A nanobody against an HxlR-type helix-turn-helix protein

The surface that this nanobody covered was mostly helical, a mixture of hydrophobic, polar and charged side chains with a short loop alongside. It belonged to the target, an HTH hxlR-type domain-containing protein from Bacteroidota. All structures and binding effects described here were computed, and none was measured.

Target sequence: MYTRKIQEDPDCGIYLAMKVLGGKWKCCILDAISRGISRPSEIARYITEASTRVIEMQLAELLFYGMVEKCAEDVYPKRTEYKLTILGETLLPILSKIDQWGMEHAEVIKDRMSELQEDE

Starting nanobody: QVQLVESGGGLVQAGGSLRLSCAVSGRTDILLLMGWFRQAPGKEREFVAGINLDGGKTYVADSAKGRFTISRDNAKNSVYLQMDSLKPEDTALYYCAATRGFLFPGMRRPSDYRYWGQGTQVTVSS

Computed backbone of the complex, before any changes:
């Protein structure tokens, strides 16, 4: 079985946004960084369900797309910290609205999720 | 760059009411969540109420549900906590807190908030 590649349209804004935000923990990582939690191990502990290695992998993707940037520390022991870029900061109100929509409709969505589990 | 100043605390009889205010200054355009916490002597800070500034949805701790209401005034950059039917166990130092965070489950812990006020004392006599 091979993964099918959907025809890409670089002028499709939602497709572009999903390329940046796709990933299990990216929204949670952006949330943690926005609160001042900036080191990968601290982010993983704050989320509680993700390993530091997974967080580092998703931080690398966010870094690649320019949503976060590294902050150098010259104090021993040296640890990598991340902060939001100006571009990354523009995502925060957008993600807040997506979260609010999900919470507003949570009962309906959760009921449908339960149906998938019962269709064995 | 964000400053929070609480006011409105004081001494009140059980069954009475108080309204706490939190004046917000500085870079207020970056804030998405605000909340009220309280700390009784010898206890840890606990969540009282919170508000999402993008849409105005509010959240109240079970211990305060039906008695406390959080609201905001965007024109004055202020958040309020209306406290009705006060009990002696509500006696505490009340803190206003704020953060840029946006996910719902992350508003009930002190670690969810970056900015804090100095606190205002509420004392409820029996």
């Amino acid at each position: 079985m091979y993964t099918r590649k959907i025809q890409e349209d670089p002028d499709c804004g939602i497709y572009l946004a999903m390329k940046v935000l796709g990933g299990k923990w990216k929204c949670c990582i952006l949330d943690a960084i926005s609160r001042g939690i900036s080191r990968p191990s601290e982010i993983a502990r704050y989320i509680t369900e993700a390993s530091t290695r997974v967080i580092e992998m998703q931080l690398a993707e966010l870094l690649f797309y320019g949503m976060v940037e590294k902050c150098a520390e010259d104090v021993y022991p040296k640890r990598t910290e991340y902060k939001l870029t100006i571009l990354g900061e523009t995502l925060l109100p957008i993600l807040s609205k997506i979260d609010q929509w999900g919470m507003e409709h949570a009962e309906v969505i959760k009921d449908r999720m339960s149906e998938l589990q019962e269709d064995e | 760059q964000v400053q929070l100043v609480e006011s409105g605390g004081g001494l009140v009889q059980a069954g009475g009411s108080l309204r706490l205010s939190c004046a917000v200054s500085g870079r207020t355009d970056i804030l998405l969540l605000m909340g009220w916490f309280r700390q009784a002597p010898g206890k840890e800070r606990e969540f009282v109420a919170g508000i999402n500034l993008d849409g105005g949805k509010t959240y109240v701790a079970d211990s305060a549900k039906g008695r406390f209401t959080i609201s905001r005034d965007n024109a004055k950059n202020s958040v309020y906590l209306q406290m009705d039917s006060l009990k002696p166990e509500d006696t505490a130092l009340y803190y206003c807190a704020a953060t840029r965070g946006f996910l719902f489950p992350g508003m009930r812990r002190p670690s969810d908030y970056r900015y804090w006020g100095q606190g205002t004392q509420v004392t409820v006599s029996s």

Residues are numbered sequentially along each chain, without an antibody numbering scheme. At the start, the binder's CDR3 lay across the target from Asp31 and Arg35 to Leu92 and Met103, while CDR1 reached target Leu92 and CDR2 reached target Lys97 and Gln100. Each step mutated the template, meaning the best design so far, and was compared with it.

Step 1. R100L+G101P, in CDR3, was predicted to destabilize the complex. Binder Arg100 had packed against target Ser34 and formed a salt bridge with Glu89, while binder Gly101 grazed target Asp31, Ser34 and Arg35. The variant could not be placed reliably. Leucine cannot form a salt bridge and proline restricts the backbone, so either could have been responsible.

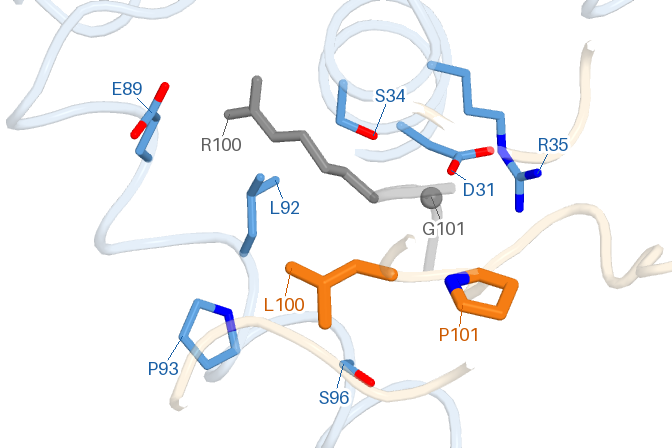
R100L+G101P near target Ser34, Arg35 and Glu89, with old side chains in gray, new ones in orange and target residues in blue. The close-ups each come from a single predicted structure, whose polar contacts are dashed; a bond that most other predictions lack is treated as absent in the text.

Step 2. T99I+G101R, also in CDR3, was predicted to make the complex less stable. Binder Thr99 had only brushed target Arg35, and Gly101 lay near the same residue. No dependable binding mode emerged. The added bulk may have crowded the loop, but the two effects could not be separated.

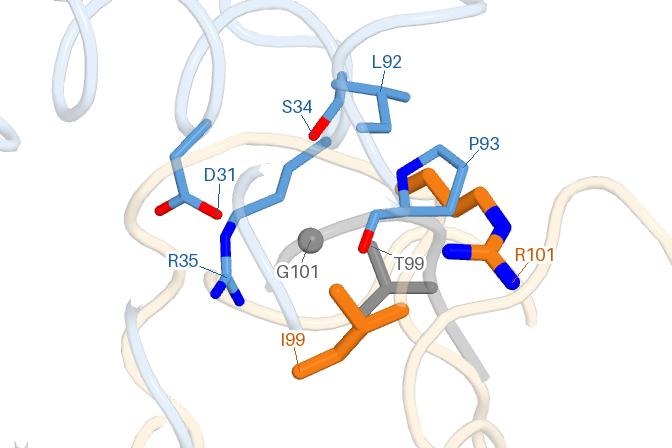
T99I+G101R laid onto the template's pose, near target Asp31, Ser34 and Arg35.

Step 3. M34A+R100Q was predicted to stabilize the complex and became the template. Binder position 34, in CDR1, made no lasting target contact as either residue. Binder Gln100 gave up arginine's salt bridge and rested against target Ser34 and Leu92, while Arg27 of CDR1 took over the pairing with target Glu89. Binder Leu32 gained target Pro93, and binder Phe102 lost target Leu30. A shorter, neutral side chain may have let the loops settle differently, although neither mutation was tested alone.

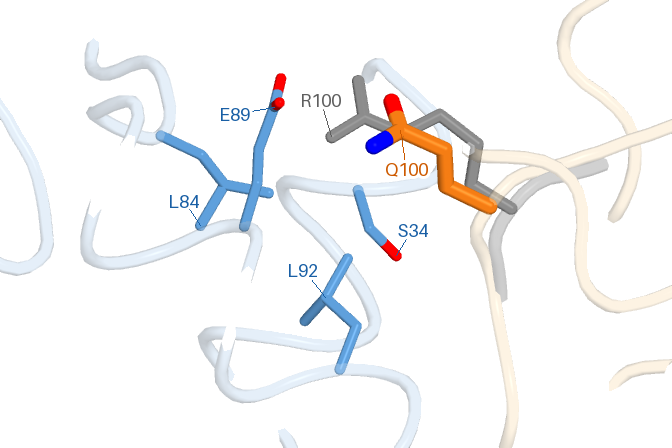
R100Q beside target Ser34, Glu89 and Leu92.

Step 4. For F102N+F104R, in CDR3, the prediction was a strong destabilization. Binder Phe102 had lain against target Asp31, Leu92, Leu95 and Ser96, and binder Phe104 against target Met103. Their backbones had hydrogen bonded to target Asp31 and Asp99, respectively. With polar side chains replacing both rings, the model found no convincing pose, probably because hydrophobic packing was lost.

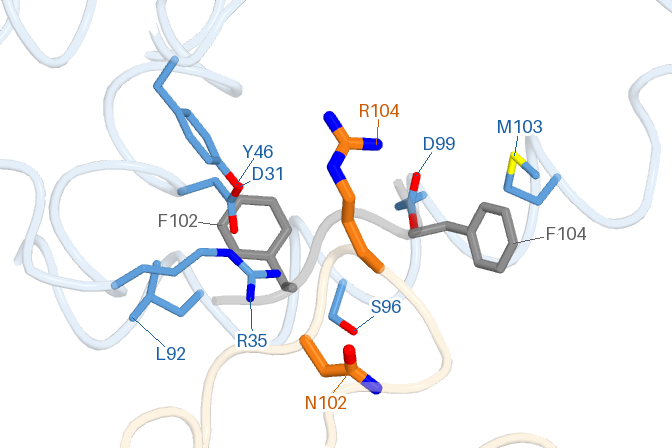
F102N+F104R with target Asp31, Leu92, Asp99 and Met103.

Step 5. N52R+G106R was predicted to stabilize the complex, and both mutations were carried forward. In CDR2, Asn52 had scarcely reached target Ser96 and Gln100, whereas Arg52 formed a salt bridge with target Asp99 and packed against target Gln100. In CDR3, Arg106 kept glycine's backbone hydrogen bond to target Arg35, and it also lay against target Tyr46 and bonded to its backbone. Binder Asp54 traded its salt bridge with target Lys97 for hydrogen bonds to target Ser96, Gln100 and Lys97, the last involving backbone. Both long side chains apparently reached underused surface, but their shares of the gain were unknown.

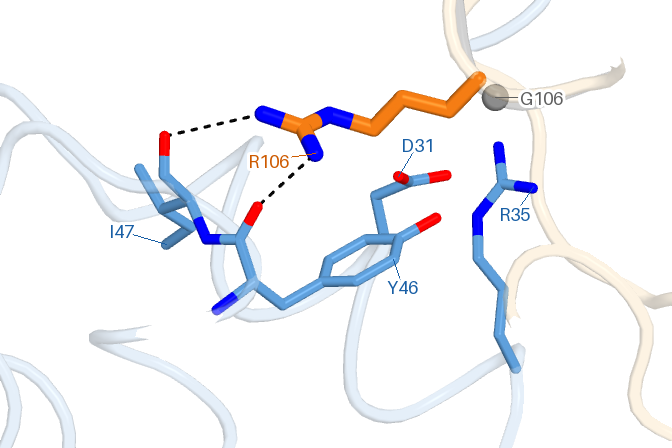
G106R beside target Arg35 and Tyr46.

Step 6. F102Q alone was predicted to destabilize the complex severely. In this template the binder's ring touched target Leu30 as well as Asp31, Leu92, Leu95 and Ser96. The glutamine variant had no trustworthy pose, suggesting that a flexible amide could not replace a broad nonpolar face among these leucines.

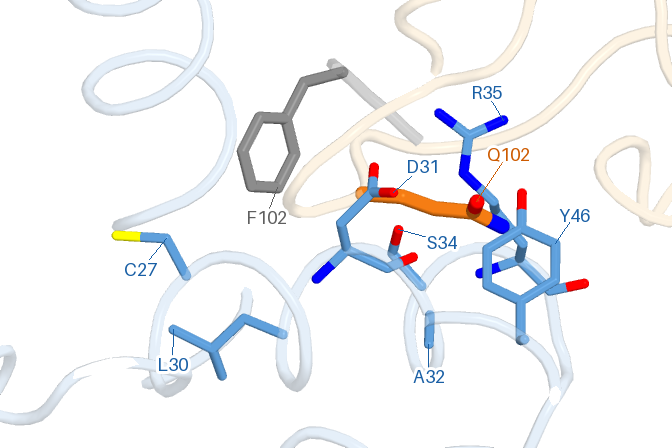
F102Q laid onto the template's pose, near target Leu30, Asp31 and Ser34.

Step 7. A large destabilization was predicted for G101R. Binder Gly101 now formed a backbone hydrogen bond with target Ser34, and with arginine there the binder's placement became uncertain. Such a close approach probably left little room for a side chain, or required a backbone shape that favors glycine.

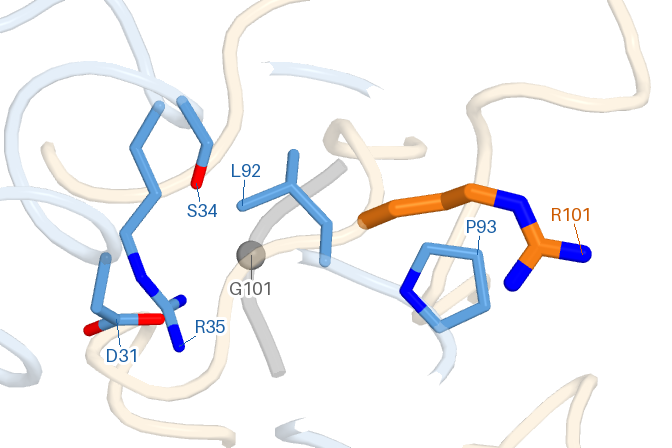
G101R laid onto the template's pose, near target Asp31, Ser34 and Arg35.

Step 8. R106K was predicted to stabilize the complex further and entered the template. Like arginine, the binder's lysine made a backbone hydrogen bond with target Arg35, packed against target Tyr46 and bonded to that tyrosine's backbone. Both residues offer a long aliphatic stem with a positive tip, and the unchanged contacts did not explain the preference.

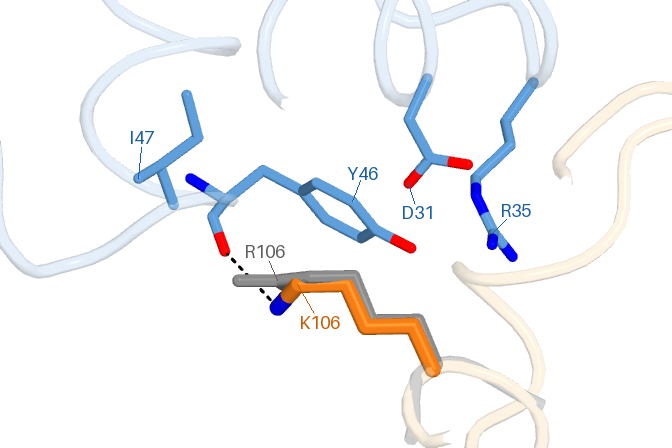
R106K beside target Arg35 and Tyr46.

Step 9. G101P+F102L was predicted to destabilize the complex greatly. The template had relied here on binder Gly101 bonding to target Ser34 and on binder Phe102 covering the target's leucine patch, and the variant had no reliable pose. Proline lacks a backbone NH, and leucine is smaller than phenylalanine. Because the changes came together, whether leucine alone would serve remained open.

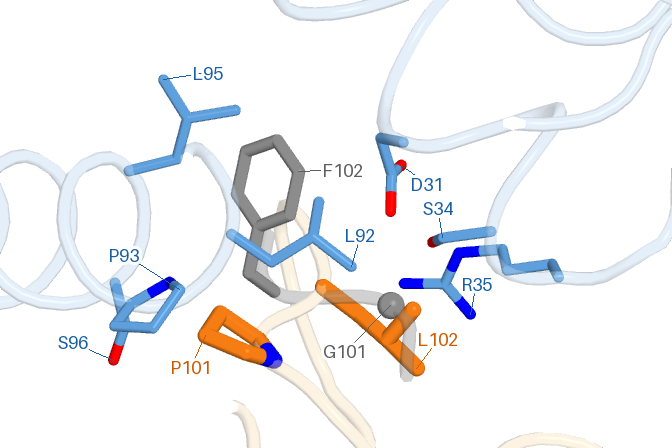
G101P+F102L with target Ser34, Leu92 and Leu95.

Step 10. With Q100I, the complex was predicted to be much less stable. The binder's isoleucine packed against target Ser34 and Leu92 just as glutamine had, so the contacts did not account for the loss. A branched, wholly nonpolar side chain may have suited this partly polar site, or the loop's shape, poorly.

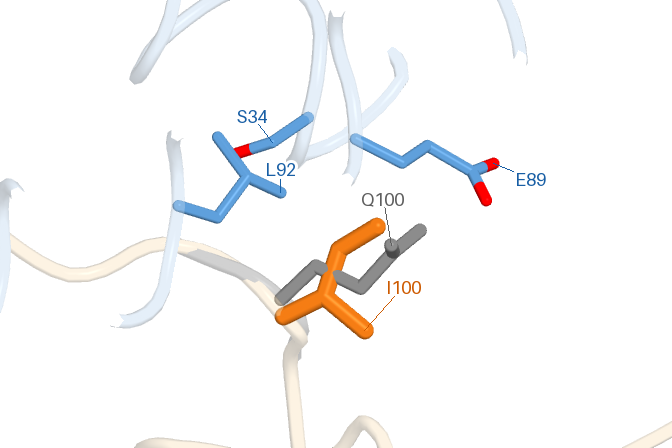
Q100I beside target Ser34, Glu89 and Leu92.

Step 11. P105R, in CDR3, was predicted to stabilize the complex and was kept. Binder Pro105 had rested on target Met103, whereas arginine made no persistent target contact. Binder Arg52 also lost a hydrogen bond to the backbone of target Ser96. These losses offered no explanation for the gain, though removing proline may have relaxed the loop.

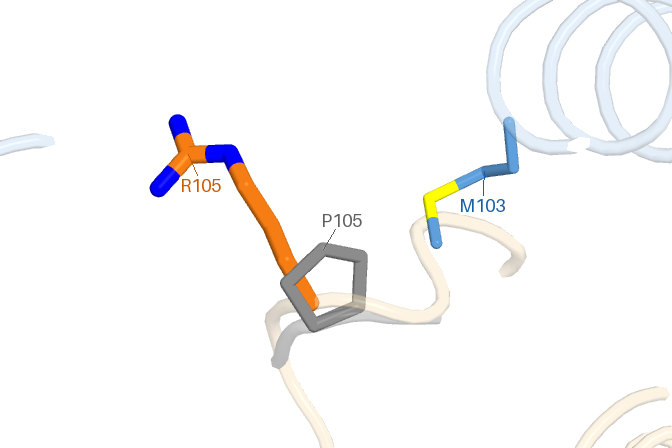
P105R near target Met103.

Step 12. F104Y+D112G, in CDR3, was predicted to destabilize the complex sharply. Binder Tyr104 preserved phenylalanine's contacts with target Asp99 and Met103. Binder Gly112 retained a backbone hydrogen bond to target Arg35 but lost aspartate's bond to target Tyr46. Elsewhere, binder Lys106 swapped its backbone bond to target Arg35 for packing, binder Arg52 lost its bond to target Ser96, and binder Leu103 gained contact with target Asp99. Losing the aspartate was a plausible cause, but a cost from tyrosine's hydroxyl could not be excluded.

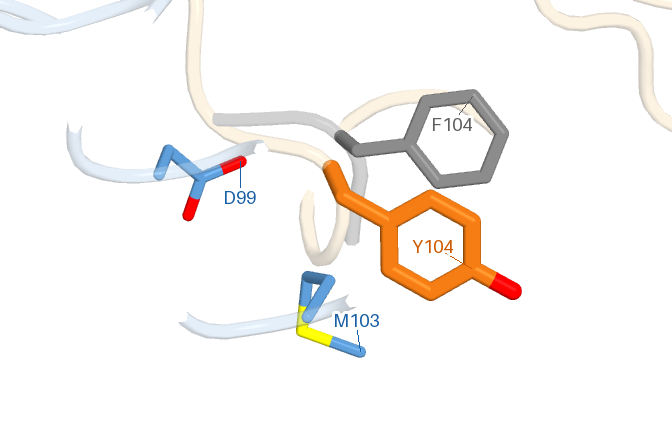
F104Y beside target Asp99 and Met103.

Step 13. L32V, in CDR1, was predicted to destabilize the complex. Binder Leu32 had spanned target Leu92, Pro93 and Ser96, while valine only skimmed Ser96. Binder Asp54 also lost its backbone hydrogen bond with target Lys97. Valine, one carbon shorter, apparently could not reach the hydrophobic surface.

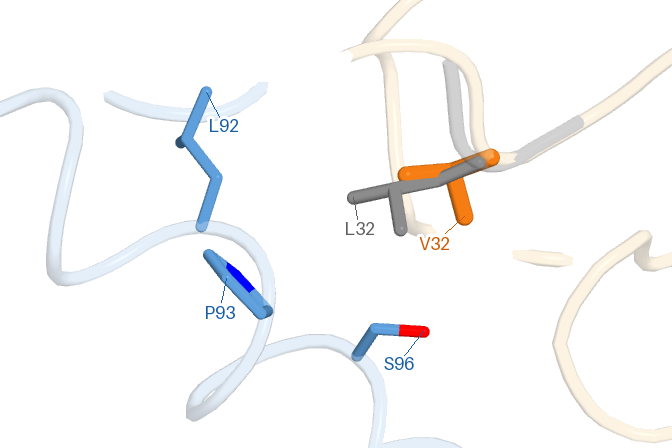
L32V facing target Leu92, Pro93 and Ser96.

Step 14. G101H brought a large predicted destabilization. The template was held against target Ser34 by a backbone hydrogen bond from binder Gly101, but the histidine variant gave no credible pose. As with arginine and proline, the likely difficulty was limited space or backbone geometry.

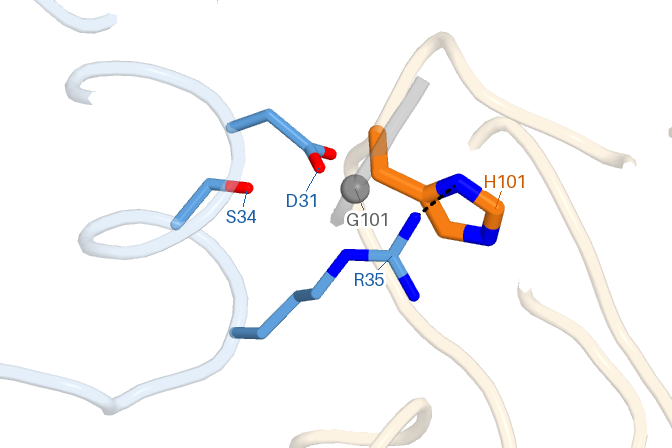
G101H near target Asp31, Ser34 and Arg35.

Step 15. R114E, in CDR3, was predicted to lower the stability of the complex. Binder Arg114 had packed against target Arg35 and Gly36, and glutamate kept only Arg35, forming no salt bridge despite its opposite charge. Binder Arg52 regained its bond to the backbone of target Ser96, and binder Phe102 touched target Leu30, without offsetting the loss. Reach may have mattered more than charge here.

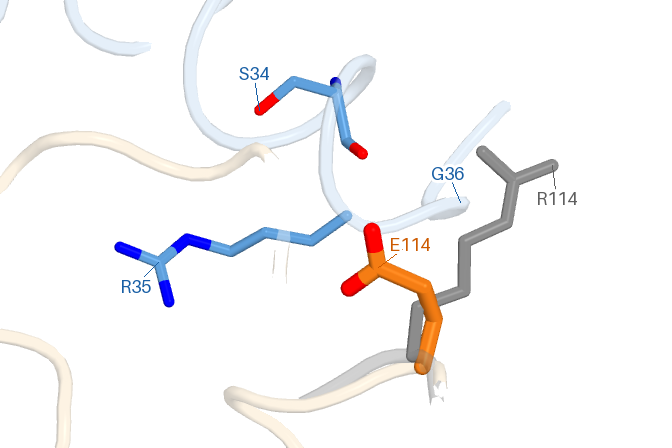
R114E beside target Arg35 and Gly36.

Step 16. D54S, in CDR2, was predicted to destabilize the complex. Binder Asp54 had hydrogen bonded with target Ser96, Lys97 and Gln100, whereas serine made only glancing contact with Ser96 and Gln100. Binder Leu32 also lost target Ser96. Binder Arg52 gained a bond to that serine's backbone, and binder Phe102 reached target Cys27 and Leu30, but these additions apparently could not replace the carboxylate's network.

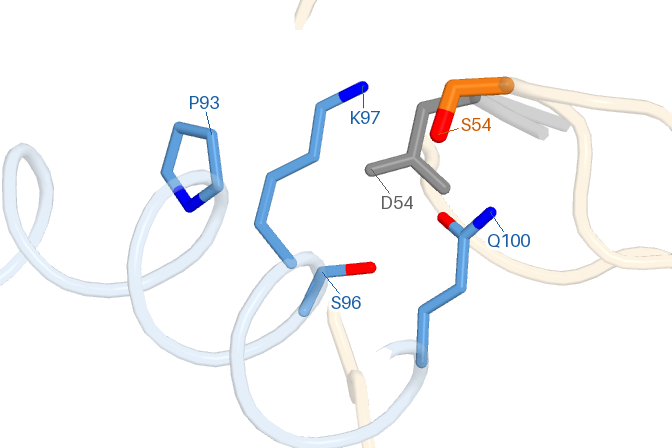
D54S beside target Ser96, Lys97 and Gln100.

The best design was the template from step 11, carrying M34A+N52R+R100Q+P105R+G106K relative to the start. Its interface was modelled with confidence, and it was predicted to form a far more stable complex than the starting nanobody.

Final nanobody: QVQLVESGGGLVQAGGSLRLSCAVSGRTDILLLAGWFRQAPGKEREFVAGIRLDGGKTYVADSAKGRFTISRDNAKNSVYLQMDSLKPEDTALYYCAATQGFLFRKMRRPSDYRYWGQGTQVTVSS

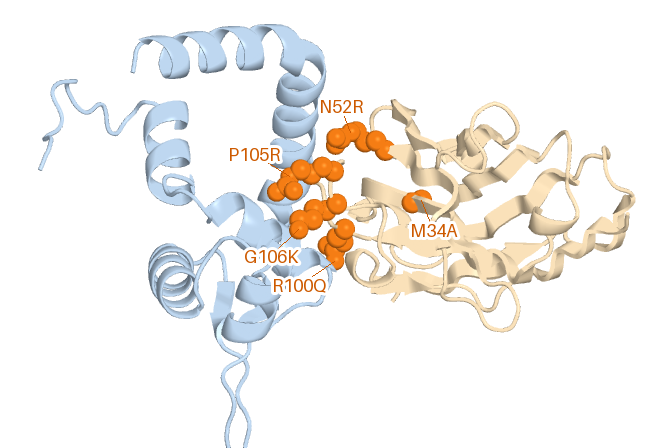
The final complex, with the target in pale blue, the binder in pale orange and the side chains that differ from the start as orange spheres.

The predictions favored a binder centered on CDR3, with Gly101 close to target Ser34 and Phe102 against target Leu92 and Leu95. Binder Leu103 and Phe104 extended this surface to target Cys28 and Met103, although neither was varied alone. Around that core, they favored Leu32 reaching target Pro93, Gln100 beside target Ser34, and Asp54 bonding to the helix that carries target Ser96. Near target Arg35 and Tyr46, the preferred binder had Lys106, Arg114 and probably Asp112. Binder Arg27 and Arg52 supplied positive partners for target Glu89 and Asp99, and arginine was preferred to proline at binder position 105 without a steady contact.

The changes to avoid in the binder, by these predictions, were replacing Gly101, putting a polar residue at 102 or isoleucine at 100, shortening Leu32 or Asp54, and exchanging Arg114 for glutamate.